Minibinder design against a Spirochaetota acylphosphatase

The target was an acylphosphatase from unclassified Spirochaetota, and the sequence used may be one domain of the protein.

Target sequence: MARRLILHGRVQGVCCRQYCSTYARNMGLSGAATNLYDGTVEVLLDTDDGIAIERYISALESNPRRVQFYGMIESIDSVDYTGAVRGDYRF

Starting binder, a helical minibinder of 86 residues: SKETEKLIKDILNKIAGKLDDVLDPLMPAIMSGLRKILEEELGTGGKSEKKIEKIEKEVAKKVSEVFTVIKNAILEANKKVLEKNL

Structure prediction before any mutation:
Amino acid sequence: MARRLILHGRVQGVCCRQYCSTYARNMGLSGAATNLYDGTVEVLLDTDDGIAIERYISALESNPRRVQFYGMIESIDSVDYTGAVRGDYRF
Amino acid sequence: SKETEKLIKDILNKIAGKLDDVLDPLMPAIMSGLRKILEEELGTGGKSEKKIEKIEKEVAKKVSEVFTVIKNAILEANKKVLEKNL
Repeated sequence: MARRLILHGRVQGVCCRQYCSTYARNMGLSGAATNLYDGTVEVLLDTDDGIAIERYISALESNPRRVQFYGMIESIDSVDYTGAVRGDYRF
Repeated sequence: SKETEKLIKDILNKIAGKLDDVLDPLMPAIMSGLRKILEEELGTGGKSEKKIEKIEKEVAKKVSEVFTVIKNAILEANKKVLEKNL
């Protein structure tokens, strides 16, 4: 069981996939980030640990480690995901 | 045809991914150059740091908007060529 996050905002062309990877690796989470055609970023997390997922989402929103990120995440959608965890930017 | 439309969409999605790979390293390169110039002209630390950060945020927003325009223009041009030839 995995989690699918959809990041809305100014999230493409601003190093968002690298930003997502940095926090995921910092927290020991595996997954992938993909720029979607509708302008959003999809993050698939290869975990079903709800506490870890919520900590990851909080970190992306608040950027506590001041990771280089040139955009703005306005909202994050989160749903359970049962498919293969694959994408453009793996971590 | 339905099959041709799907093929064009699949090709455009792949082109969009390649454009993302090209554009991603440009933002840090631009912002690093801007930072050096601003530090040289305005100084470092204190009040200068706050002003530089504000300028960087505004420039990054403008640059990302330009990247979106460029990406969309390239995709539209490719779509027209594919529709004519497929």

The site was built largely from target loops, which carried Gln12, Gly13, Cys15, Tyr37 and Tyr70. Arg10 and Asn35 lay on strands, and Arg17 on a helix. All structures and outcomes here were computed, and no experiment supports them. Each trial changed the best design so far, called the reference, and was compared with it. The starting binder was the first reference.

Trial 1. The changes were p.Asp24Gln + p.Ser64Arg. Binder Asp24, on helix 1, had formed a salt bridge with target Arg17, while Ser64, on helix 2, had hydrogen-bonded to target Arg10. The calculation strongly disfavored the pair, and the reference stayed. The variant could not be placed reliably on the target. Glutamine lacks the charge for a salt bridge, and the new arginine would face another arginine, so either change could have been responsible.

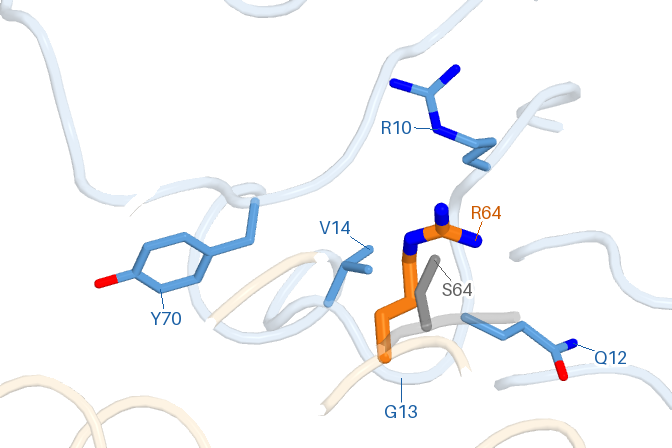
Binder p.Ser64Arg near target Arg10, Gln12 and Gly13, with the old side chain gray, the new one orange and target residues blue. These views use one predicted model apiece and draw its polar contacts as dashes; the text counts only contacts that most of the models share.

Trial 2. In p.Asp20Thr + p.Lys57Met, the first change replaced a helix 1 aspartate that lay against target Asn35 and hydrogen-bonded to it. Lys57, on helix 2, had no lasting target contact. By the model, this variant was less likely to bind, and it was dropped. Its position on the target was uncertain. Threonine can hydrogen-bond, but being neutral and branched near the backbone, it may have been a poor substitute for the carboxylate.

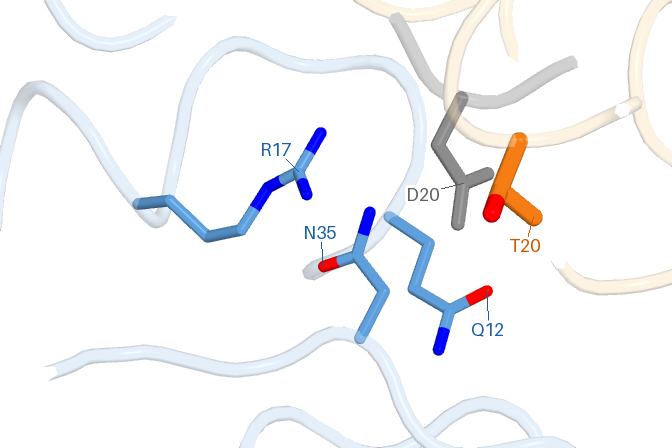
Binder p.Asp20Thr beside target Gln12, Arg17 and Asn35.

Trial 3. Both changes in p.Asp20Arg + p.Met31Lys fell on helix 1, where Asp20 had bonded to target Asn35 and Met31 had rested against target Tyr70. Together they were expected to hurt badly and were not kept. No dependable complex emerged. Plausibly, a long positive side chain at position 20 was unwelcome near target Arg17, and lysine covered the tyrosine ring less well than methionine.

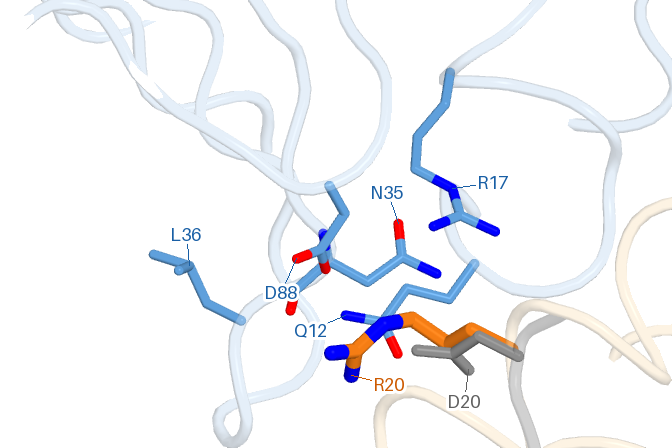
Binder p.Asp20Arg, with the variant overlaid on the earlier design's pose, among target Gln12, Arg17, Asn35, Leu36 and Asp88.

Trial 4. Next came p.Asp20Ser + p.Asp24Phe, replacing the binder's partners for target Asn35 and Arg17, respectively. The variant was much less likely to bind, by the model, so the reference held. The model found no convincing placement for it. Removing acids from neighboring helical turns probably left this polar, positively charged patch poorly matched.

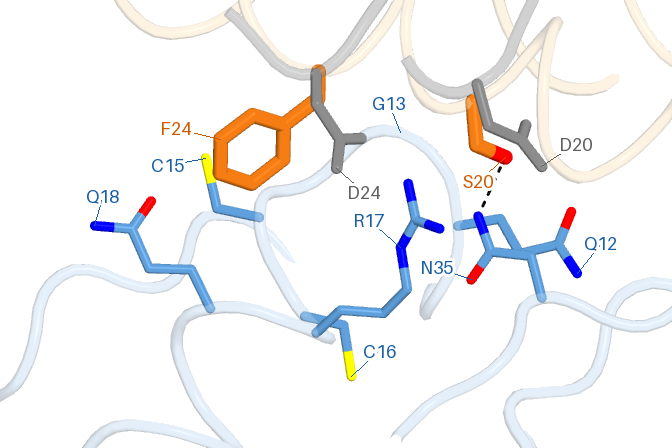
Binder p.Asp20Ser + p.Asp24Phe near target Gly13, Cys15, Arg17 and Asn35.

Trial 5. With p.Asp20Pro + p.Lys61Arg, the binder gave up the aspartate bonded to target Asn35 and a helix 2 lysine that lay along target Arg10. The calculation disfavored this heavily, and it was discarded. The docking was too uncertain to read contacts from. Proline has no polar side chain and tends to distort a helix, making it the likelier culprit, although the arginine was not tested alone.

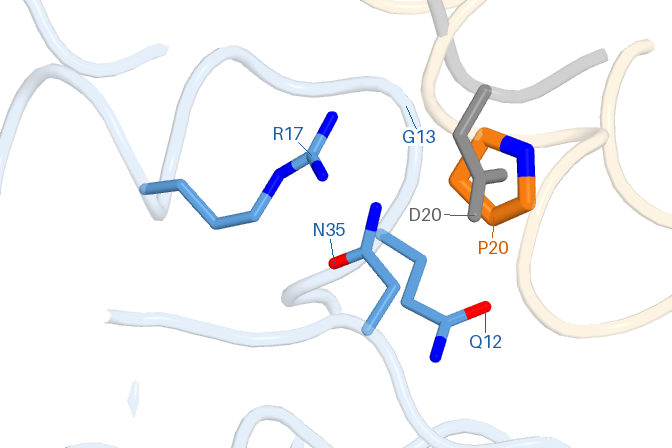
Binder p.Asp20Pro beside target Gln12, Gly13, Arg17 and Asn35.

Trial 6. The same positions, facing target Asn35 and Arg10, were changed by p.Asp20Ser + p.Lys61Asp. This combination was expected to hurt greatly, and the reference was retained. Again the binder had no well-defined placement. An acid near Arg10 looks attractive, but any benefit did not rescue the variant. Serine may have been too short to replace Asp20, and aspartate too short to lie along Arg10.

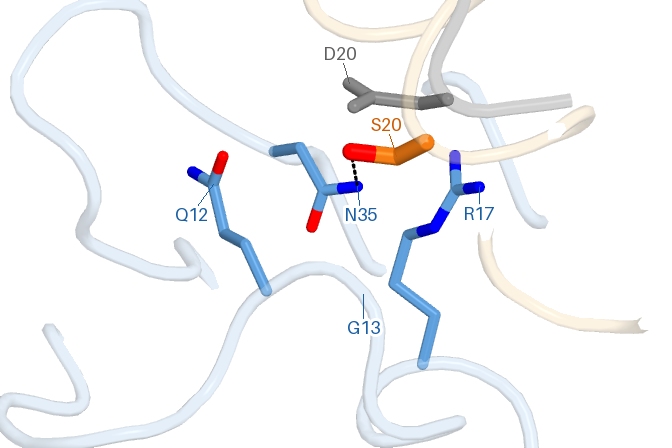
Binder p.Asp20Ser with target Gln12, Gly13, Arg17 and Asn35.

Trial 7. The pair p.Met27Leu + p.Lys61Ala altered a helix 1 methionine touching target Tyr70 and the lysine alongside target Arg10. By the model, binding became far less likely, and neither change was kept. No trustworthy arrangement of the chains resulted. Leucine is hydrophobic too, but shorter and branched, and alanine removes most of the lysine's chain, so the loss may have come from poorer packing at either spot.

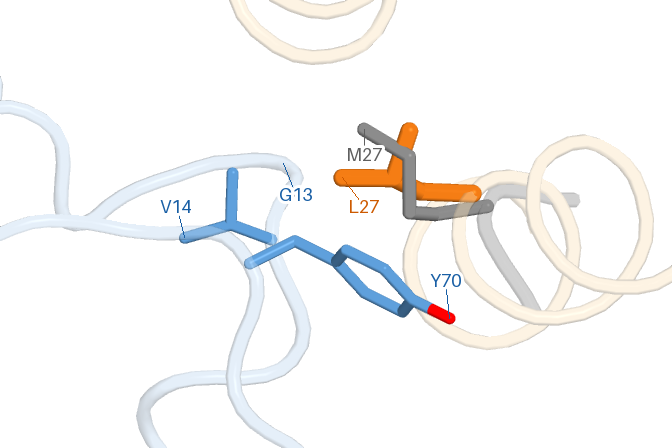
Binder p.Met27Leu near target Gly13, Val14 and Tyr70.

Trial 8. On helix 2, p.Ser64Ala + p.Phe67Met replaced the serine bonded to target Arg10 and the phenylalanine lying over target Gly13. The calculation disfavored the variant, which was set aside. Ala64 only grazed target Val14, Met67 made faint contact with Gly13, and binder Asp21 lost its salt bridge with target Arg17. Alanine cannot supply the hydroxyl's bond, and a flat ring probably covered the exposed glycine better than a flexible chain.

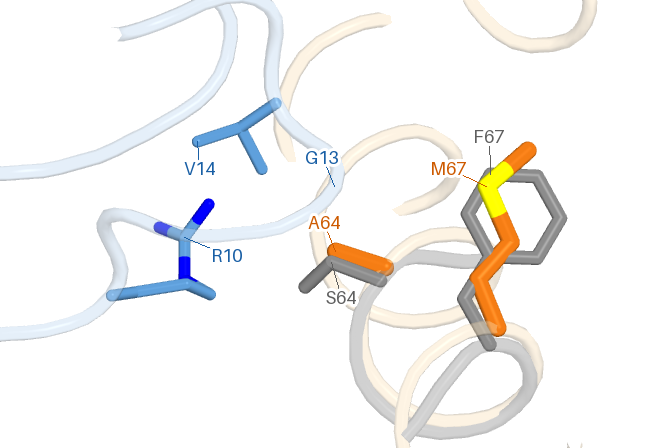
Binder p.Ser64Ala + p.Phe67Met facing target Arg10, Gly13 and Val14.

Trial 9. The changes p.Ala16Gly + p.Asp24Lys involved a helix 1 alanine with no consistent target contact and the aspartate paired with target Arg17. They were expected to hurt severely, leaving the reference in place. The modelled complex was unreliable. Lysine would turn attraction to Arg17 into repulsion, and glycine may also have loosened the helix.

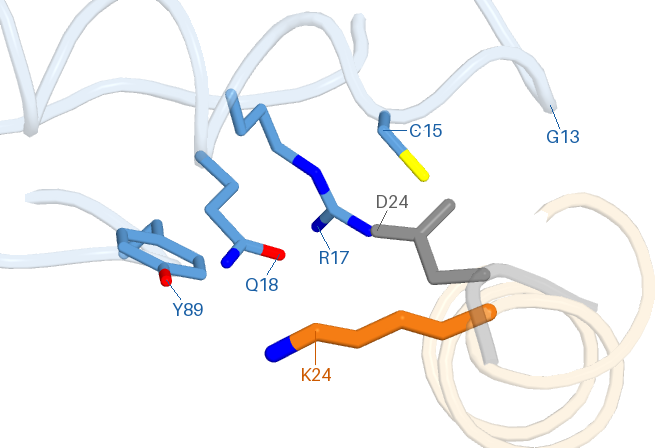
Binder p.Asp24Lys near target Cys15, Arg17, Gln18 and Tyr89.

Trial 10. In p.Asp24Lys + p.Met27Gln, the old binder residues had met target Arg17 and Tyr70, respectively. The result was much less likely to bind, by the model, and was not adopted. Its docking was also unresolved. Lys24 had now fared badly with different companions, consistent with a charge clash, though polar glutamine may also have suited the tyrosine ring poorly.

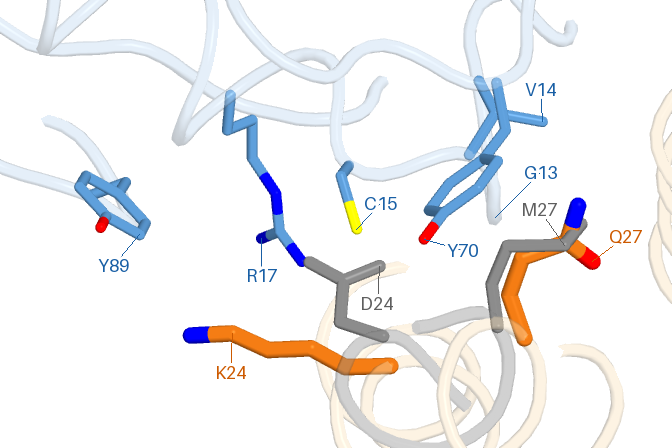
Binder p.Met27Gln + p.Asp24Lys among target Val14, Cys15, Arg17 and Tyr70.

Trial 11. Helix 1 received p.Pro28Val + p.Glu39Gln. Pro28 had sat against target Cys15 and Tyr70, whereas Glu39 had no stable target contact. The calculation strongly favored this variant, which became the reference. Val28 merely brushed target Cys15, Gln68 and Tyr70, and Gln39 stayed out of the interface. The gains lay earlier in the helix: binder Asn13 now touched target Leu36 and hydrogen-bonded to the Tyr37 backbone, and the backbone of binder Ala16 bonded to target Asn35. Asp20 kept its bond to Asn35 but no longer nestled against it. Removing the proline may have let the helix settle differently, though the effects of the changes were not separated.

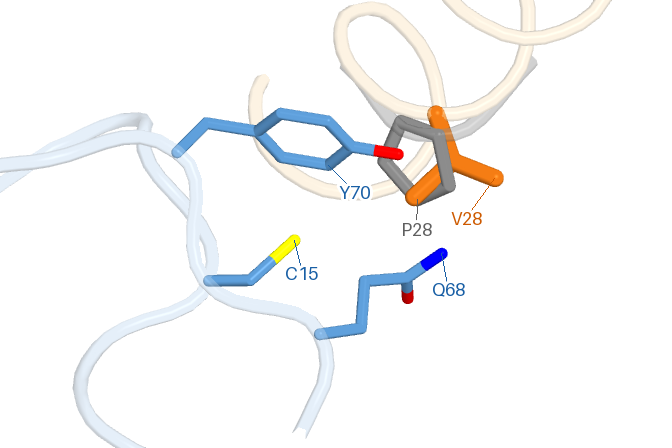
Binder p.Pro28Val beside target Cys15, Gln68 and Tyr70.

Trial 12. The new reference was given p.Lys9Glu + p.Lys71Ser. Lys9, on helix 1, had leaned on target Tyr37, and Lys71, on helix 2, had hydrogen-bonded to target Gln12. The variant was about as likely to bind, by the model, and the reference was unchanged. Glu9 kept only a light touch on Tyr37, and Ser71 had no regular partner. These lysine contacts apparently contributed little, unless the changes offset each other.

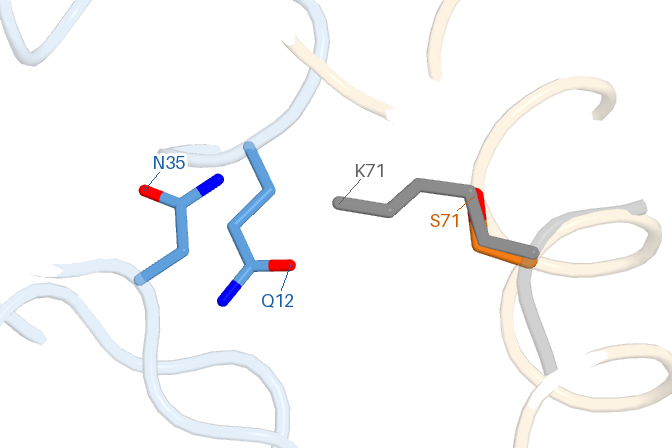
Binder p.Lys71Ser near target Gln12 and Asn35.

Trial 13. Before p.Gly17Pro + p.Leu75Asn, binder Gly17 on helix 1 had made a backbone hydrogen bond to target Arg17, and Leu75 on helix 2 had pressed against target Tyr37. The pair was expected to hurt considerably and was rejected. Pro17 just reached target Asn35 and Asp88, and Asn75 scarcely met Tyr37. Binder Asp20 regained close contact with Asn35, but Asn13 left target Leu36 and the Ala16 backbone bond to Asn35 disappeared. Proline probably disturbed this closely fitted stretch of helix, while asparagine offered the tyrosine less nonpolar surface.

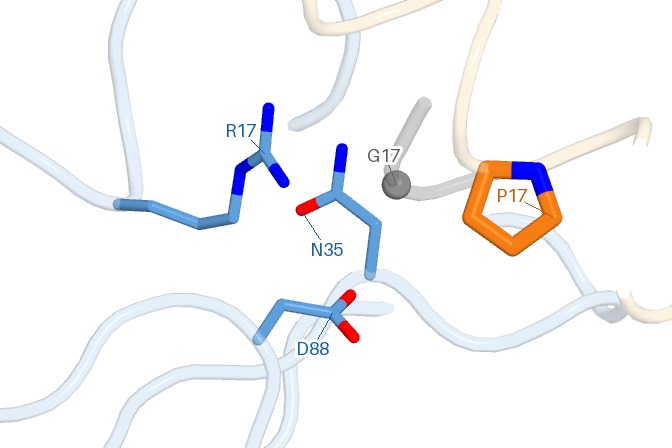
Binder p.Gly17Pro with target Arg17, Asn35 and Asp88.

Trial 14. Neither residue replaced in p.Leu26Gln + p.Ser48Ala, on helix 1 and helix 2 respectively, had been in steady contact with the target. The calculation favored the variant, and it became the reference. The new residues made no steady contact either, so the contacts did not explain the gain. An effect on the binder's own fold is possible, since alanine suits helices better than serine.

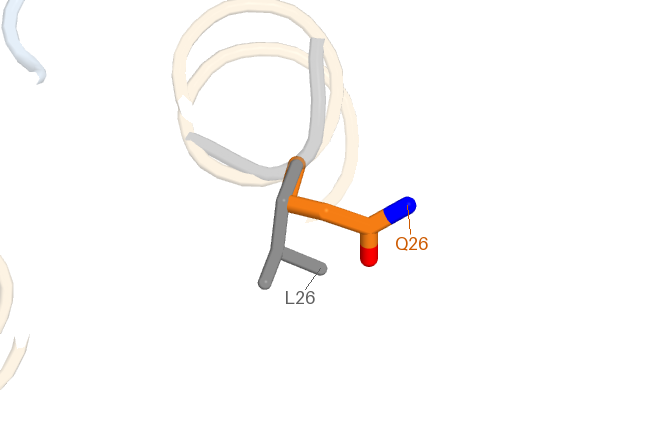
Binder p.Leu26Gln, with no target residue near enough to be drawn.

Trial 15. The changes p.Asn13Tyr + p.Asp24Ile both lay on helix 1. Asn13 had touched target Leu36 and bonded to the Tyr37 backbone. In this reference, Asp24 lay against target Cys15, bonded to the backbones of Val14 and Cys15, and paired with Arg17. By the model, the variant was far less likely to bind, and the reference stood. It had no credible placement. Isoleucine can make none of the aspartate's polar interactions, and tyrosine may have been too bulky to replace asparagine.

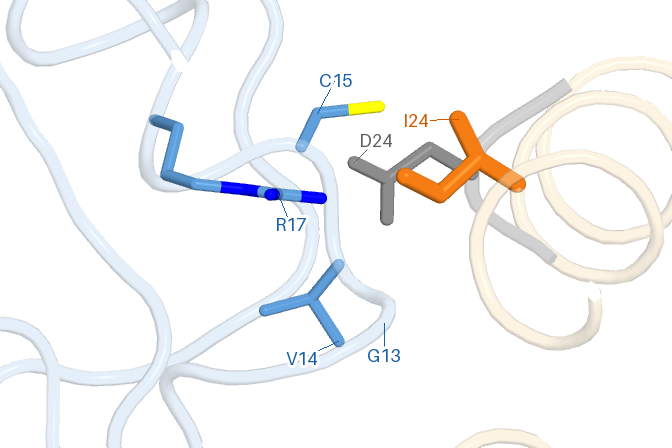
Binder p.Asp24Ile against target Gly13, Val14, Cys15 and Arg17.

Trial 16. In p.Asp20Asn + p.Val28Ala, binder Asp20 had touched target Gln12 and hydrogen-bonded to Asn35 and the Gly13 backbone, while Val28 had skimmed Cys15, Gln68 and Tyr70. The calculation disfavored the pair by a wide margin, so it was not carried forward. Asn20 kept the Gly13 bond and lay against Gln12 and Asn35, but bonded to Gln12 instead of Asn35. Ala28 settled against Tyr70. Binder Ala16 gained contact with target Tyr37, and Asp24 touched Gly13 and bonded to its backbone. However, the backbone bonds from binder Ala16 to Asn35 and from Gly17 to Arg17 were lost. Losing the charge at position 20, or bulk at 28, may have shifted the helix.

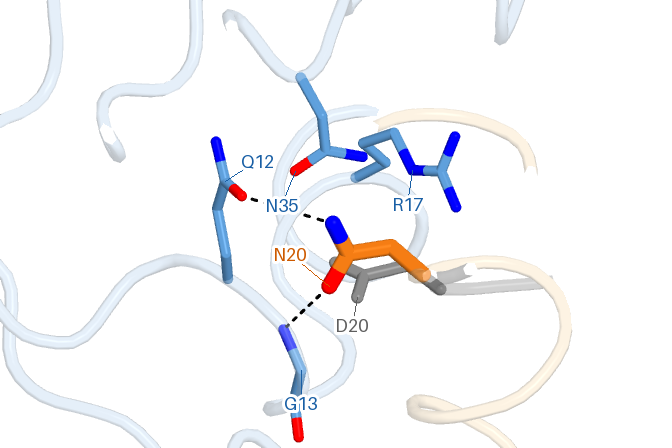
Binder p.Asp20Asn among target Gln12, Gly13, Arg17 and Asn35.

The best design overall came from trial 14 and carried p.Leu26Gln + p.Pro28Val + p.Glu39Gln + p.Ser48Ala. The calculation favored it strongly over the start, and its interface was predicted with confidence.

Final sequence: SKETEKLIKDILNKIAGKLDDVLDPQMVAIMSGLRKILQEELGTGGKAEKKIEKIEKEVAKKVSEVFTVIKNAILEANKKVLEKNL

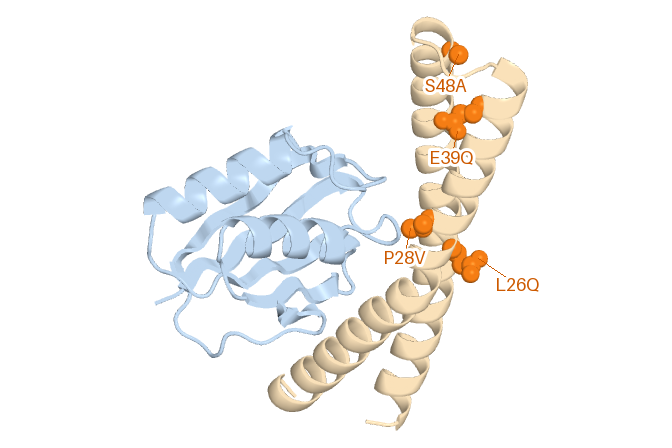
The whole final complex, with the target pale blue, the binder pale orange and side chains that differ from the start as orange spheres.

Because changes always came in pairs, the preferences at single positions are inferences. The predictions favored an acidic patch on binder helix 1: Asp20 for target Asn35 and the Gly13 backbone, Asp21 for Arg17, and Asp24 for Arg17 and the backbones of Val14 and Cys15. Every variant replacing Asp20 or Asp24 was disfavored, even with a similarly shaped amide. Nearby, the favored design used binder Asn13, Ala16 and Gly17, whose modest size probably let the helix approach the target closely.

Around this polar center, the predictions favored nonpolar cover: binder Met27, Met31 and Ala60 on target Tyr70, Phe67 over Gly13, and Leu12 and Leu75 on Tyr37. Target Arg10 was met by the long chain of binder Lys61 and the hydroxyl of Ser64. Binder Glu53 paired with target Arg66 but was never varied, and the lysines at binder positions 9 and 71 appeared replaceable. By these predictions, a design should avoid proline at binder positions 17, 20 and probably 28, positive charge facing target Arg17, and any loss of the aspartates at 20 and 24.